The target is a growth inhibitor from the Terrabacteria group, possibly a single domain of that protein.

Target sequence: MMISSKPSIGDIWLAWVEFADHPNVGKVRPVVVIDVQNDTCTVVAAKITSKNLEVDSSGKCIPILDWATYGLRRPSYIRLDQKLELSFEKLLRDAPIGRLSRIYLDVISDALNNL

Starting nanobody, numbered sequentially along the chain: QVQLVESGGGLVQAGGSLRLSCAASGLISSIVIMAWFRRAPGKEREFVAAINWRIGITYYADSVKGRFTISRDHAKNTVSLQMNSLRPEDTAVYYCAATDYFDDDSDFEEDDFDYWGQGTRVTVSA

Backbone model:
């Protein structure tokens, strides 16, 4: 089996995510890859969080009900209101921790089209 | 399939210093965090310090901040713990640990770490 370190759409990676107004200050977060921009070696990704912000008052949190199946270690949510562009260098492993099913990718795509 | 071997423990007087080292081998390319824990006699293992392997962000327990420094050496695949201003309550067996998953919601509990060394004893005499 050939192991690829290149990101693919649907991958879940651990990433260094910097705060928007504080370069070099950030957090390690799982992210799901939404798009790959090979010419610039970047991904467009959505942040995954284990904090239940309750309630989805923003309307853009998708729960991952079977989170352990995808390599996550606690109940988690995809934050579509917190999309990121990340260089491949911000990905913290040589391989993703898991990959979302097509059903989640369809839900994400539908939600992004209704923005 | 990661093996961790600690070294550098010993006997030191209060106020003194020791430097611990942990050599990692095996499938280390997936490791995200390396850490030190300690177990004092009669107590549970507790977190001491951690470092993110790729980006070098460090984390410390409050009890050791300002006295202990964790560092990494990519060429030697080692992590080190410089322990200064040692106190008798620092007496413990010190363990190296590693994991291939970590996010900043983790609490640095034993259960967050997949690989463990055998430990090295540090004794701080009054």

All structures and binding effects described here are computed predictions, not measurements.

## Y101F and D104P

It seems that Y101F and D104P, placed together in the starting nanobody, are highly unfavorable to predicted binding. Both lie in CDR3, where Y101 rests against target L14, R73 and I97, and D104 lies along target K27 and V28, hydrogen bonding to the V28 backbone. Phenylalanine keeps the ring but lacks the hydroxyl, while proline removes a charge and a backbone NH and restricts the loop. The mutant has no reliable bound structure, and the two effects cannot be separated. The starting sequence remains the working design.

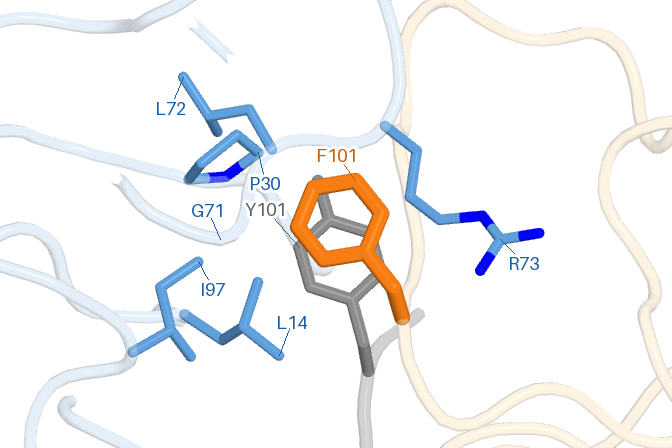
Y101F is shown near target L14, R73 and I97, with the old side chain in gray, the new one in orange and target residues in blue. Throughout, dashed lines are the polar contacts of just the one model drawn; the text goes by what most predictions agree on, which may be fewer bonds.

## S30D

Put simply, S30D is predicted to make this binder stick to the target much more tightly. The CDR1 serine only grazes target R93, whereas aspartate lies against it and forms a salt bridge, a plausible source of the gain. CDR3 also adjusts: Y101 gains a hydrogen bond to the backbone of target R73, F102 meets target V28, and D104 exchanges its hydrogen bonds with V28 for a backbone bond to target K27. S30D enters the working design.

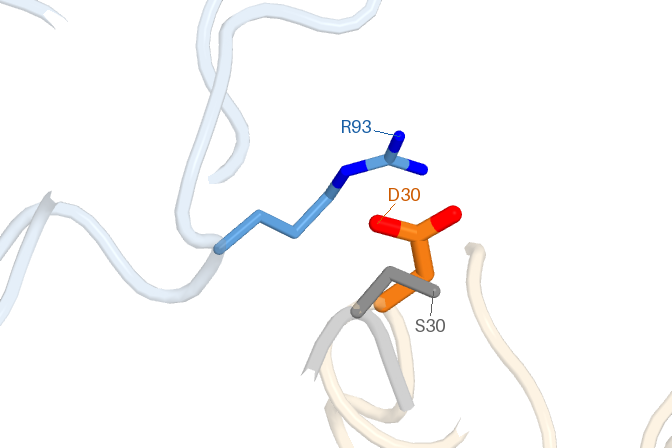
S30D is shown beside target R93.

## D103T

The D103T mutant is expected to bind far less strongly than the working design. In CDR3, D103 sits against target P30 and forms a salt bridge with target R74. Threonine is neutral and branches close to the backbone, so it cannot preserve that pairing. No dependable complex emerges, which suggests that the charge or shape of aspartate matters here, and D103 is retained.

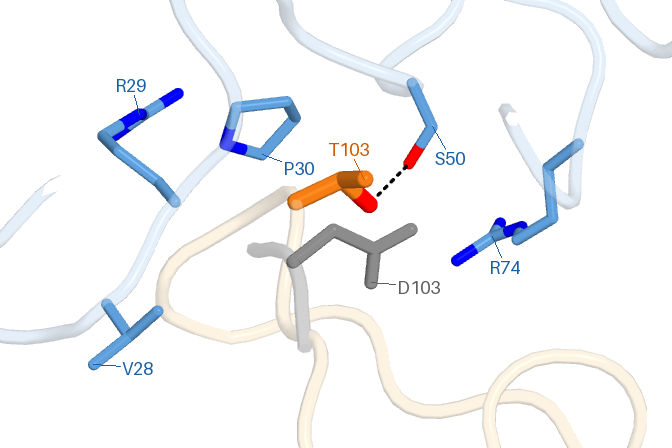
D103T is shown among target residues including P30, S50 and R74.

## I55V

I55V likely makes the nanobody a much looser binder, according to the prediction. In CDR2, I55 leans on the indole ring of target W16. Valine is also branched and hydrophobic but is one carbon smaller, and may cover the ring less well. That modest difference does not fully explain why the mutant lacks a convincing binding mode. The working design keeps I55.

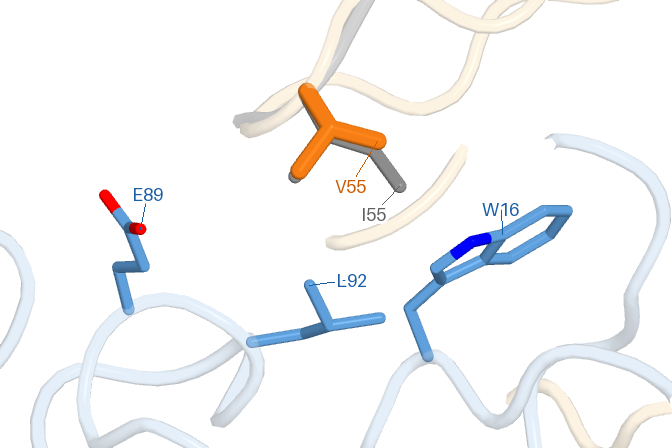
I55V is overlaid on the earlier design's pose, near target W16, E89 and L92.

## D104Y

In the working design, D104Y appears strongly unfavorable to computed binding. With S30D present, binder D104 forms a salt bridge with target R29, hydrogen bonds to target T49 and S50, and bonds through its backbone to target K27 and K51. A compact carboxylate suits this polar, basic site. Tyrosine removes the charge and adds a bulky ring, and either could explain why the mutant cannot be placed reliably. It is set aside.

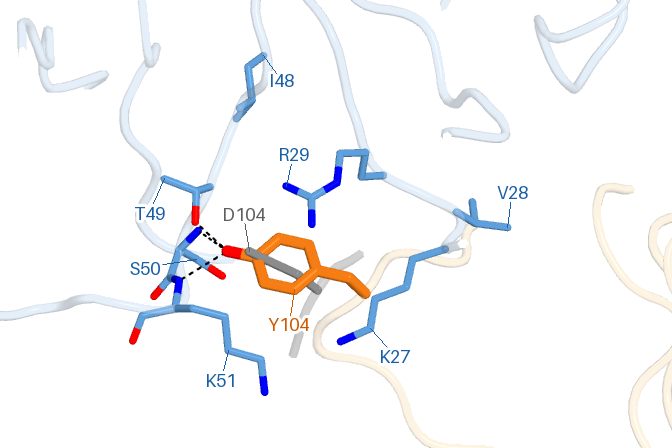
D104Y is shown with target residues including K27, R29, T49, S50 and K51.

## D104G

D104G makes the modelled binder hold the target much less tightly. Glycine cannot crowd the site, yet it too leaves the complex poorly defined, so bulk alone is unlikely to explain the sensitivity of this position. Like tyrosine, it removes the carboxylate that engages target R29, T49 and S50, and it may also make CDR3 more flexible. D104 stays.

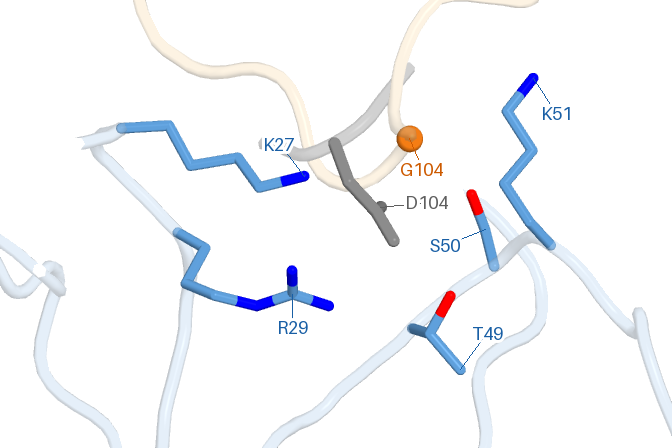
D104G is shown with target K27, R29, T49, S50 and K51.

## F102W

The F102W mutant is predicted to bind much less strongly. F102, in CDR3, lies against target K27 and V28. Tryptophan preserves aromatic character, but its larger ring system may not fit between the loop and this target strand. Without a trustworthy bound structure, that remains an inference. The mutation is not carried forward.

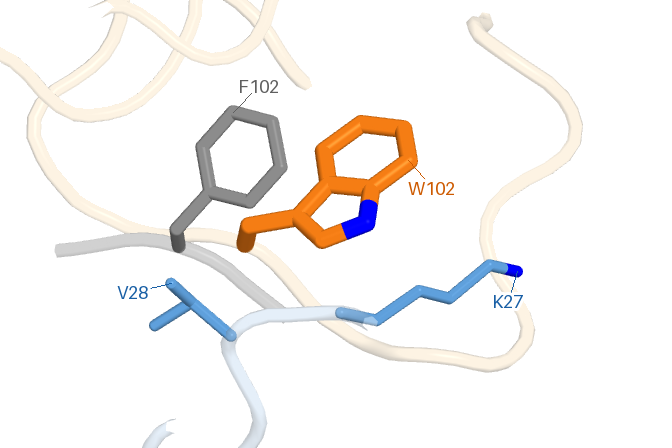
F102W is shown beside target K27 and V28.

## R54E and D103W

Together, R54E and D103W are expected to give a far looser binder than the working design. In CDR2, R54 lies along target L92 and R93, hydrogen bonds to the L92 backbone and pairs with target D94. Glutamate would bring a negative charge toward that aspartate, while tryptophan at binder position 103 forfeits the salt bridge to target R74. Either change could account for the absence of a credible complex, and neither is kept.

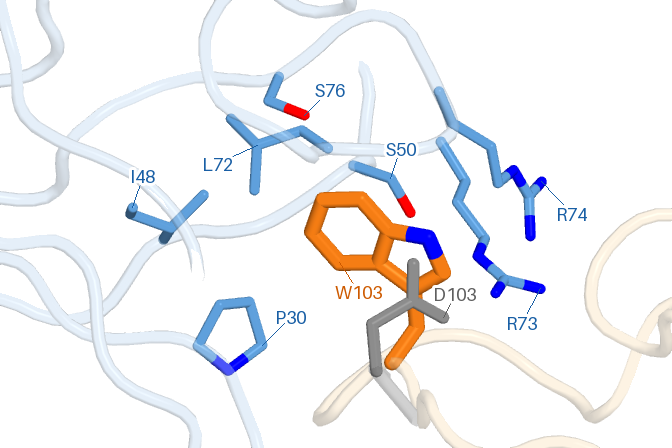
D103W is shown among target residues including P30, R73 and R74.

## F102L

It seems that F102L is very unfavorable to predicted binding. Leucine remains hydrophobic but offers target K27 and V28 a smaller, branched surface instead of a flat ring, and the mutant finds no well-defined position on the target. Since both a larger and a smaller replacement fare badly, the shape of phenylalanine probably matters. F102 is retained.

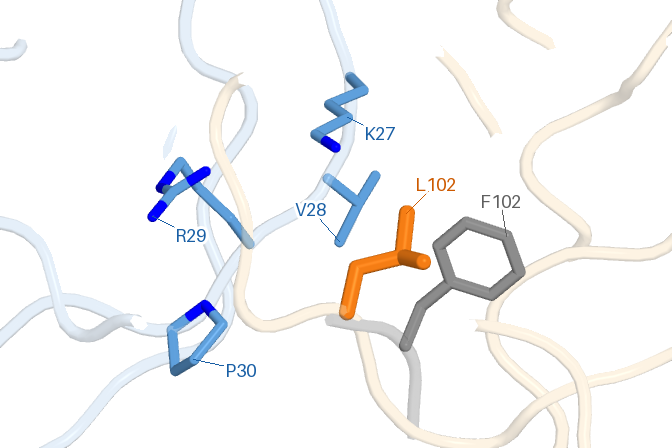
F102L is shown with target K27, V28, R29 and P30.

## Y101D and S106Q

Put simply, Y101D with S106Q makes the modelled binder stick far less tightly. Binder Y101 covers target L14, L72, R73 and I97, a largely nonpolar surface ill suited to a short, charged aspartate. Further along CDR3, S106 hydrogen bonds to target R74 and, through its backbone, to target K27, an arrangement the longer glutamine might disturb. No reliable structure is available to distinguish these effects, and both mutations are dropped.

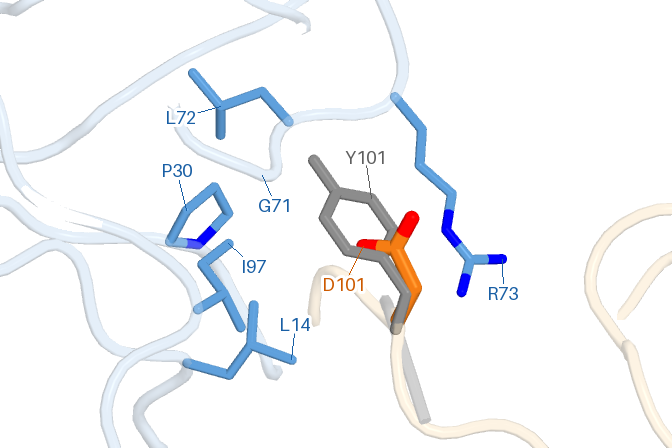
Y101D is overlaid on the earlier design's pose, near target L14, L72, R73 and I97.

## I57T

The I57T mutant is computed to bind much less strongly. Like its CDR2 neighbor I55, I57 rests on target W16. Threonine shortens the side chain and introduces a hydroxyl, and the binding mode becomes uncertain. Taken with I55V, this suggests that the target tryptophan needs ample hydrophobic cover. I57 remains.

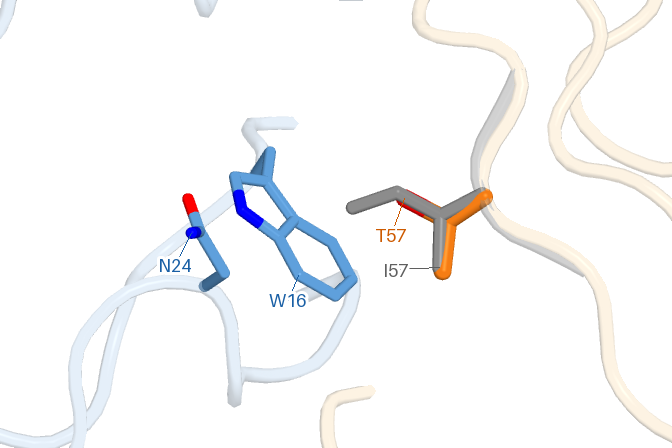
I57T is overlaid on the earlier design's pose, beside target W16 and N24.

## D30L and D104S

D30L and D104S together likely make the nanobody a looser binder in the model. Binder L30 gives up the salt bridge with target R93 and touches target A95 instead. Binder S104 contacts target K27 and the V28 backbone, but loses the aspartate's network with target R29, T49 and S50. A bound structure survives, so aspartate at 104 is not indispensable for one, although the lost charge pairs plausibly explain the decline. Their separate costs are unknown, and both aspartates stay.

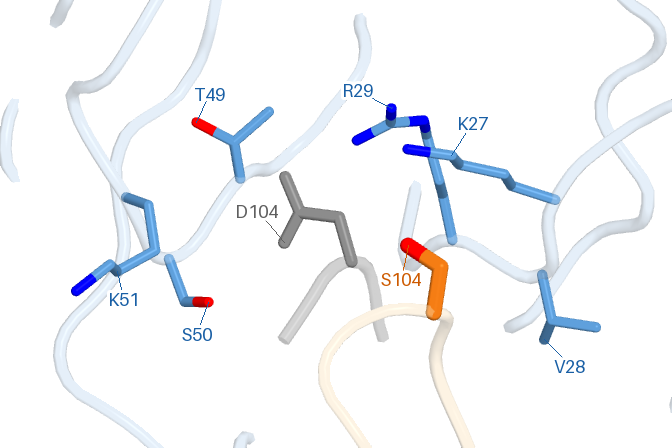
D104S is shown with target K27, V28, R29, T49, S50 and K51.

## N52I and D100P

Placed in the working design, N52I and D100P appear favorable to predicted binding. In CDR2, N52 scarcely reaches target W16 and V28, whereas isoleucine settles against the hydrophobic target residues V28 and L92. In CDR3, P100 loses the aspartate's salt bridge with target R73 but preserves the backbone hydrogen bond to target R93. Binder D104 also regains its bonds to the V28 backbone. Better nonpolar contact or a stiffer loop could be responsible, but neither mutation is tested alone. Both join the working design.

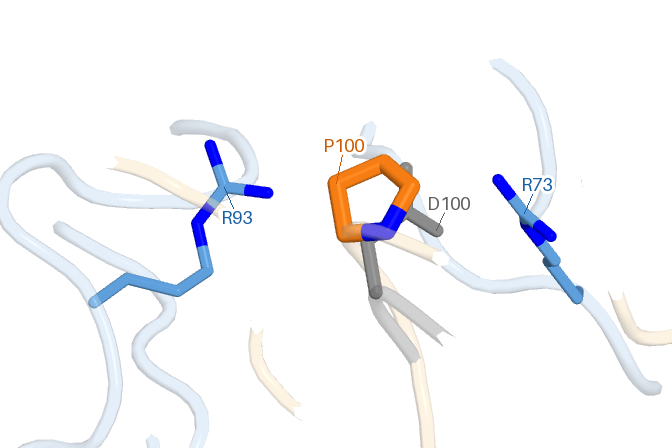
D100P is shown with target R73 and R93.

## Y59N

Y59N is predicted to make this binder stick to the target more tightly. The CDR2 tyrosine only brushes target V28, and asparagine makes no lasting contact, so direct interactions do not explain the gain. The effect may be indirect: binder I52 now reaches target W16, Y101 hydrogen bonds to the backbone of target R73, and D103 rests against target R74. Meanwhile, binder D104 loses its bonds to target V28, and D105 its salt bridge with target R29. Y59N is carried forward.

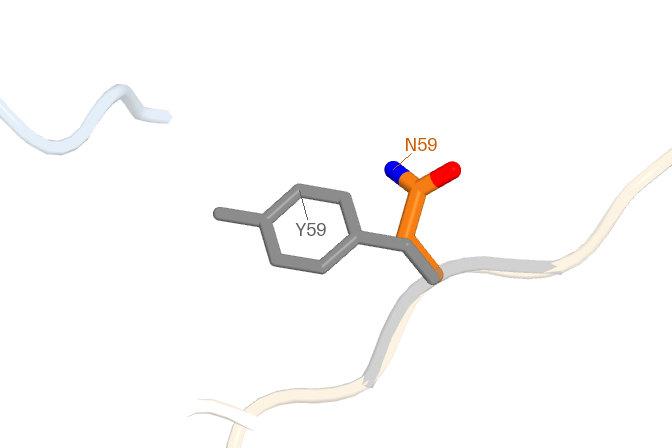
Y59N is shown with the old binder overlaid on the new pose and no target residue near enough to draw.

## Y101Q

The Y101Q mutant is expected to bind less strongly than the working design. Tyrosine spans target L14, L72, R73 and I97 and hydrogen bonds to the R73 backbone, whereas glutamine merely skims this patch. New hydrogen bonds from binder T99 and D112 to target R73 evidently do not compensate. This single mutation supports the inference that the site prefers a broad aromatic side chain, and Y101 is kept.

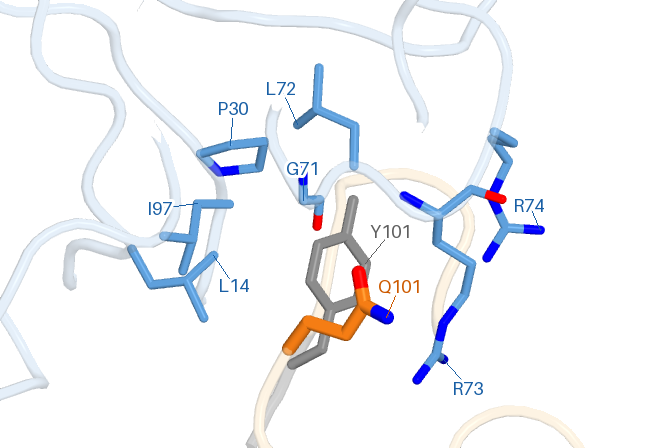
Y101Q is shown among target residues including L14, L72, R73 and I97.

## V32T

V32T leaves the modelled binder neither appreciably tighter nor looser. In CDR1, valine touches target V28, L92 and R93, while the similarly shaped threonine keeps only L92. Binder D30 and R54 also lose their packing against target R93, but R54 gains contacts with target M1 and I3. These changes may roughly cancel, and the working design retains V32.

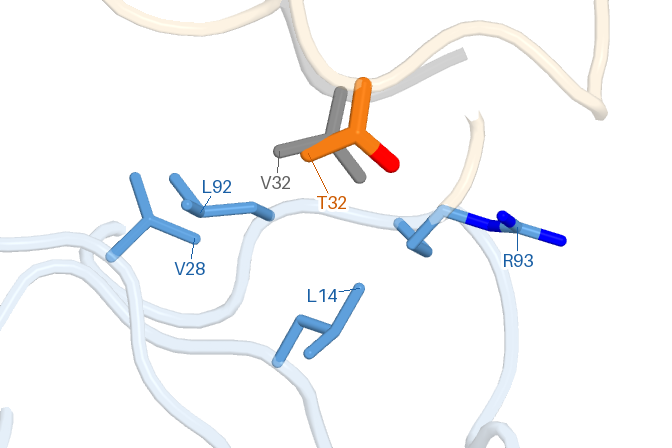
V32T is shown with target L14, V28, L92 and R93.

## R54D

It seems that R54D is highly unfavorable to computed binding. The long arginine lies against target M2, L92 and R93, hydrogen bonds to the M2 and R93 backbones, and pairs with target D94. Aspartate contacts only R93, forming a new salt bridge, and the nanobody shifts on the target. Binder D30 leaves target R93 for R73, and binder V32 loses target L92. The new charge pair thus appears to displace a more extensive set of interactions, and R54 stays.

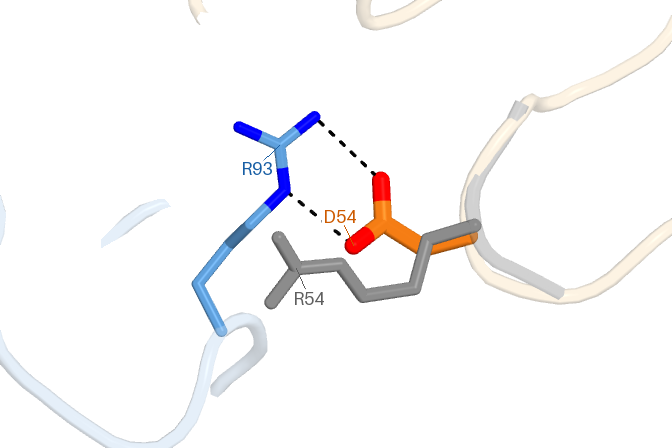
R54D is shown beside target R93, with the old binder overlaid on the new pose.

## What the target favors

The best design overall carries S30D, N52I, D100P and Y59N. Its interface is modelled with confidence, and it is predicted to bind far better than the starting nanobody.

Final sequence: QVQLVESGGGLVQAGGSLRLSCAASGLISDIVIMAWFRRAPGKEREFVAAIIWRIGITNYADSVKGRFTISRDHAKNTVSLQMNSLRPEDTAVYYCAATPYFDDDSDFEEDDFDYWGQGTRVTVSA

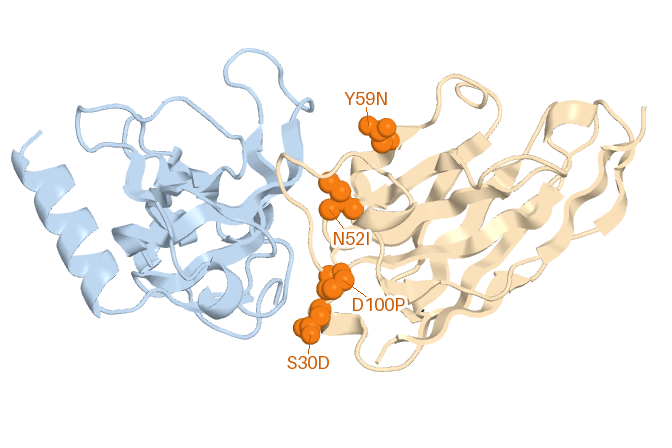
The final complex is shown with the target in pale blue, the binder in pale orange and the side chains that differ from the start as orange spheres.

The predictions favor acidic binder residues facing the target's arginines: D30 with R93, D103 with R74 and D104 with R29. Binder D114 also pairs with target R73, although it is never varied. Placement matters more than net charge, since binder position 54 prefers arginine near target D94, and the salt bridge from position 100 can be given up when proline arrives together with I52.

They also favor closely fitted hydrophobic side chains. Binder isoleucines at 52, 55 and 57 cover the surface around target W16 and L92, F102 meets target V28, and Y101 spans target L14, L72 and I97. Binder position 32 accepts valine or threonine, and the peripheral position 59 does better with asparagine than tyrosine. The changes to avoid, on these predictions, are shortening I55 or I57, resizing F102, removing the ring of Y101, reversing the charge of R54, and neutralizing the aspartates at 30, 103 or 104.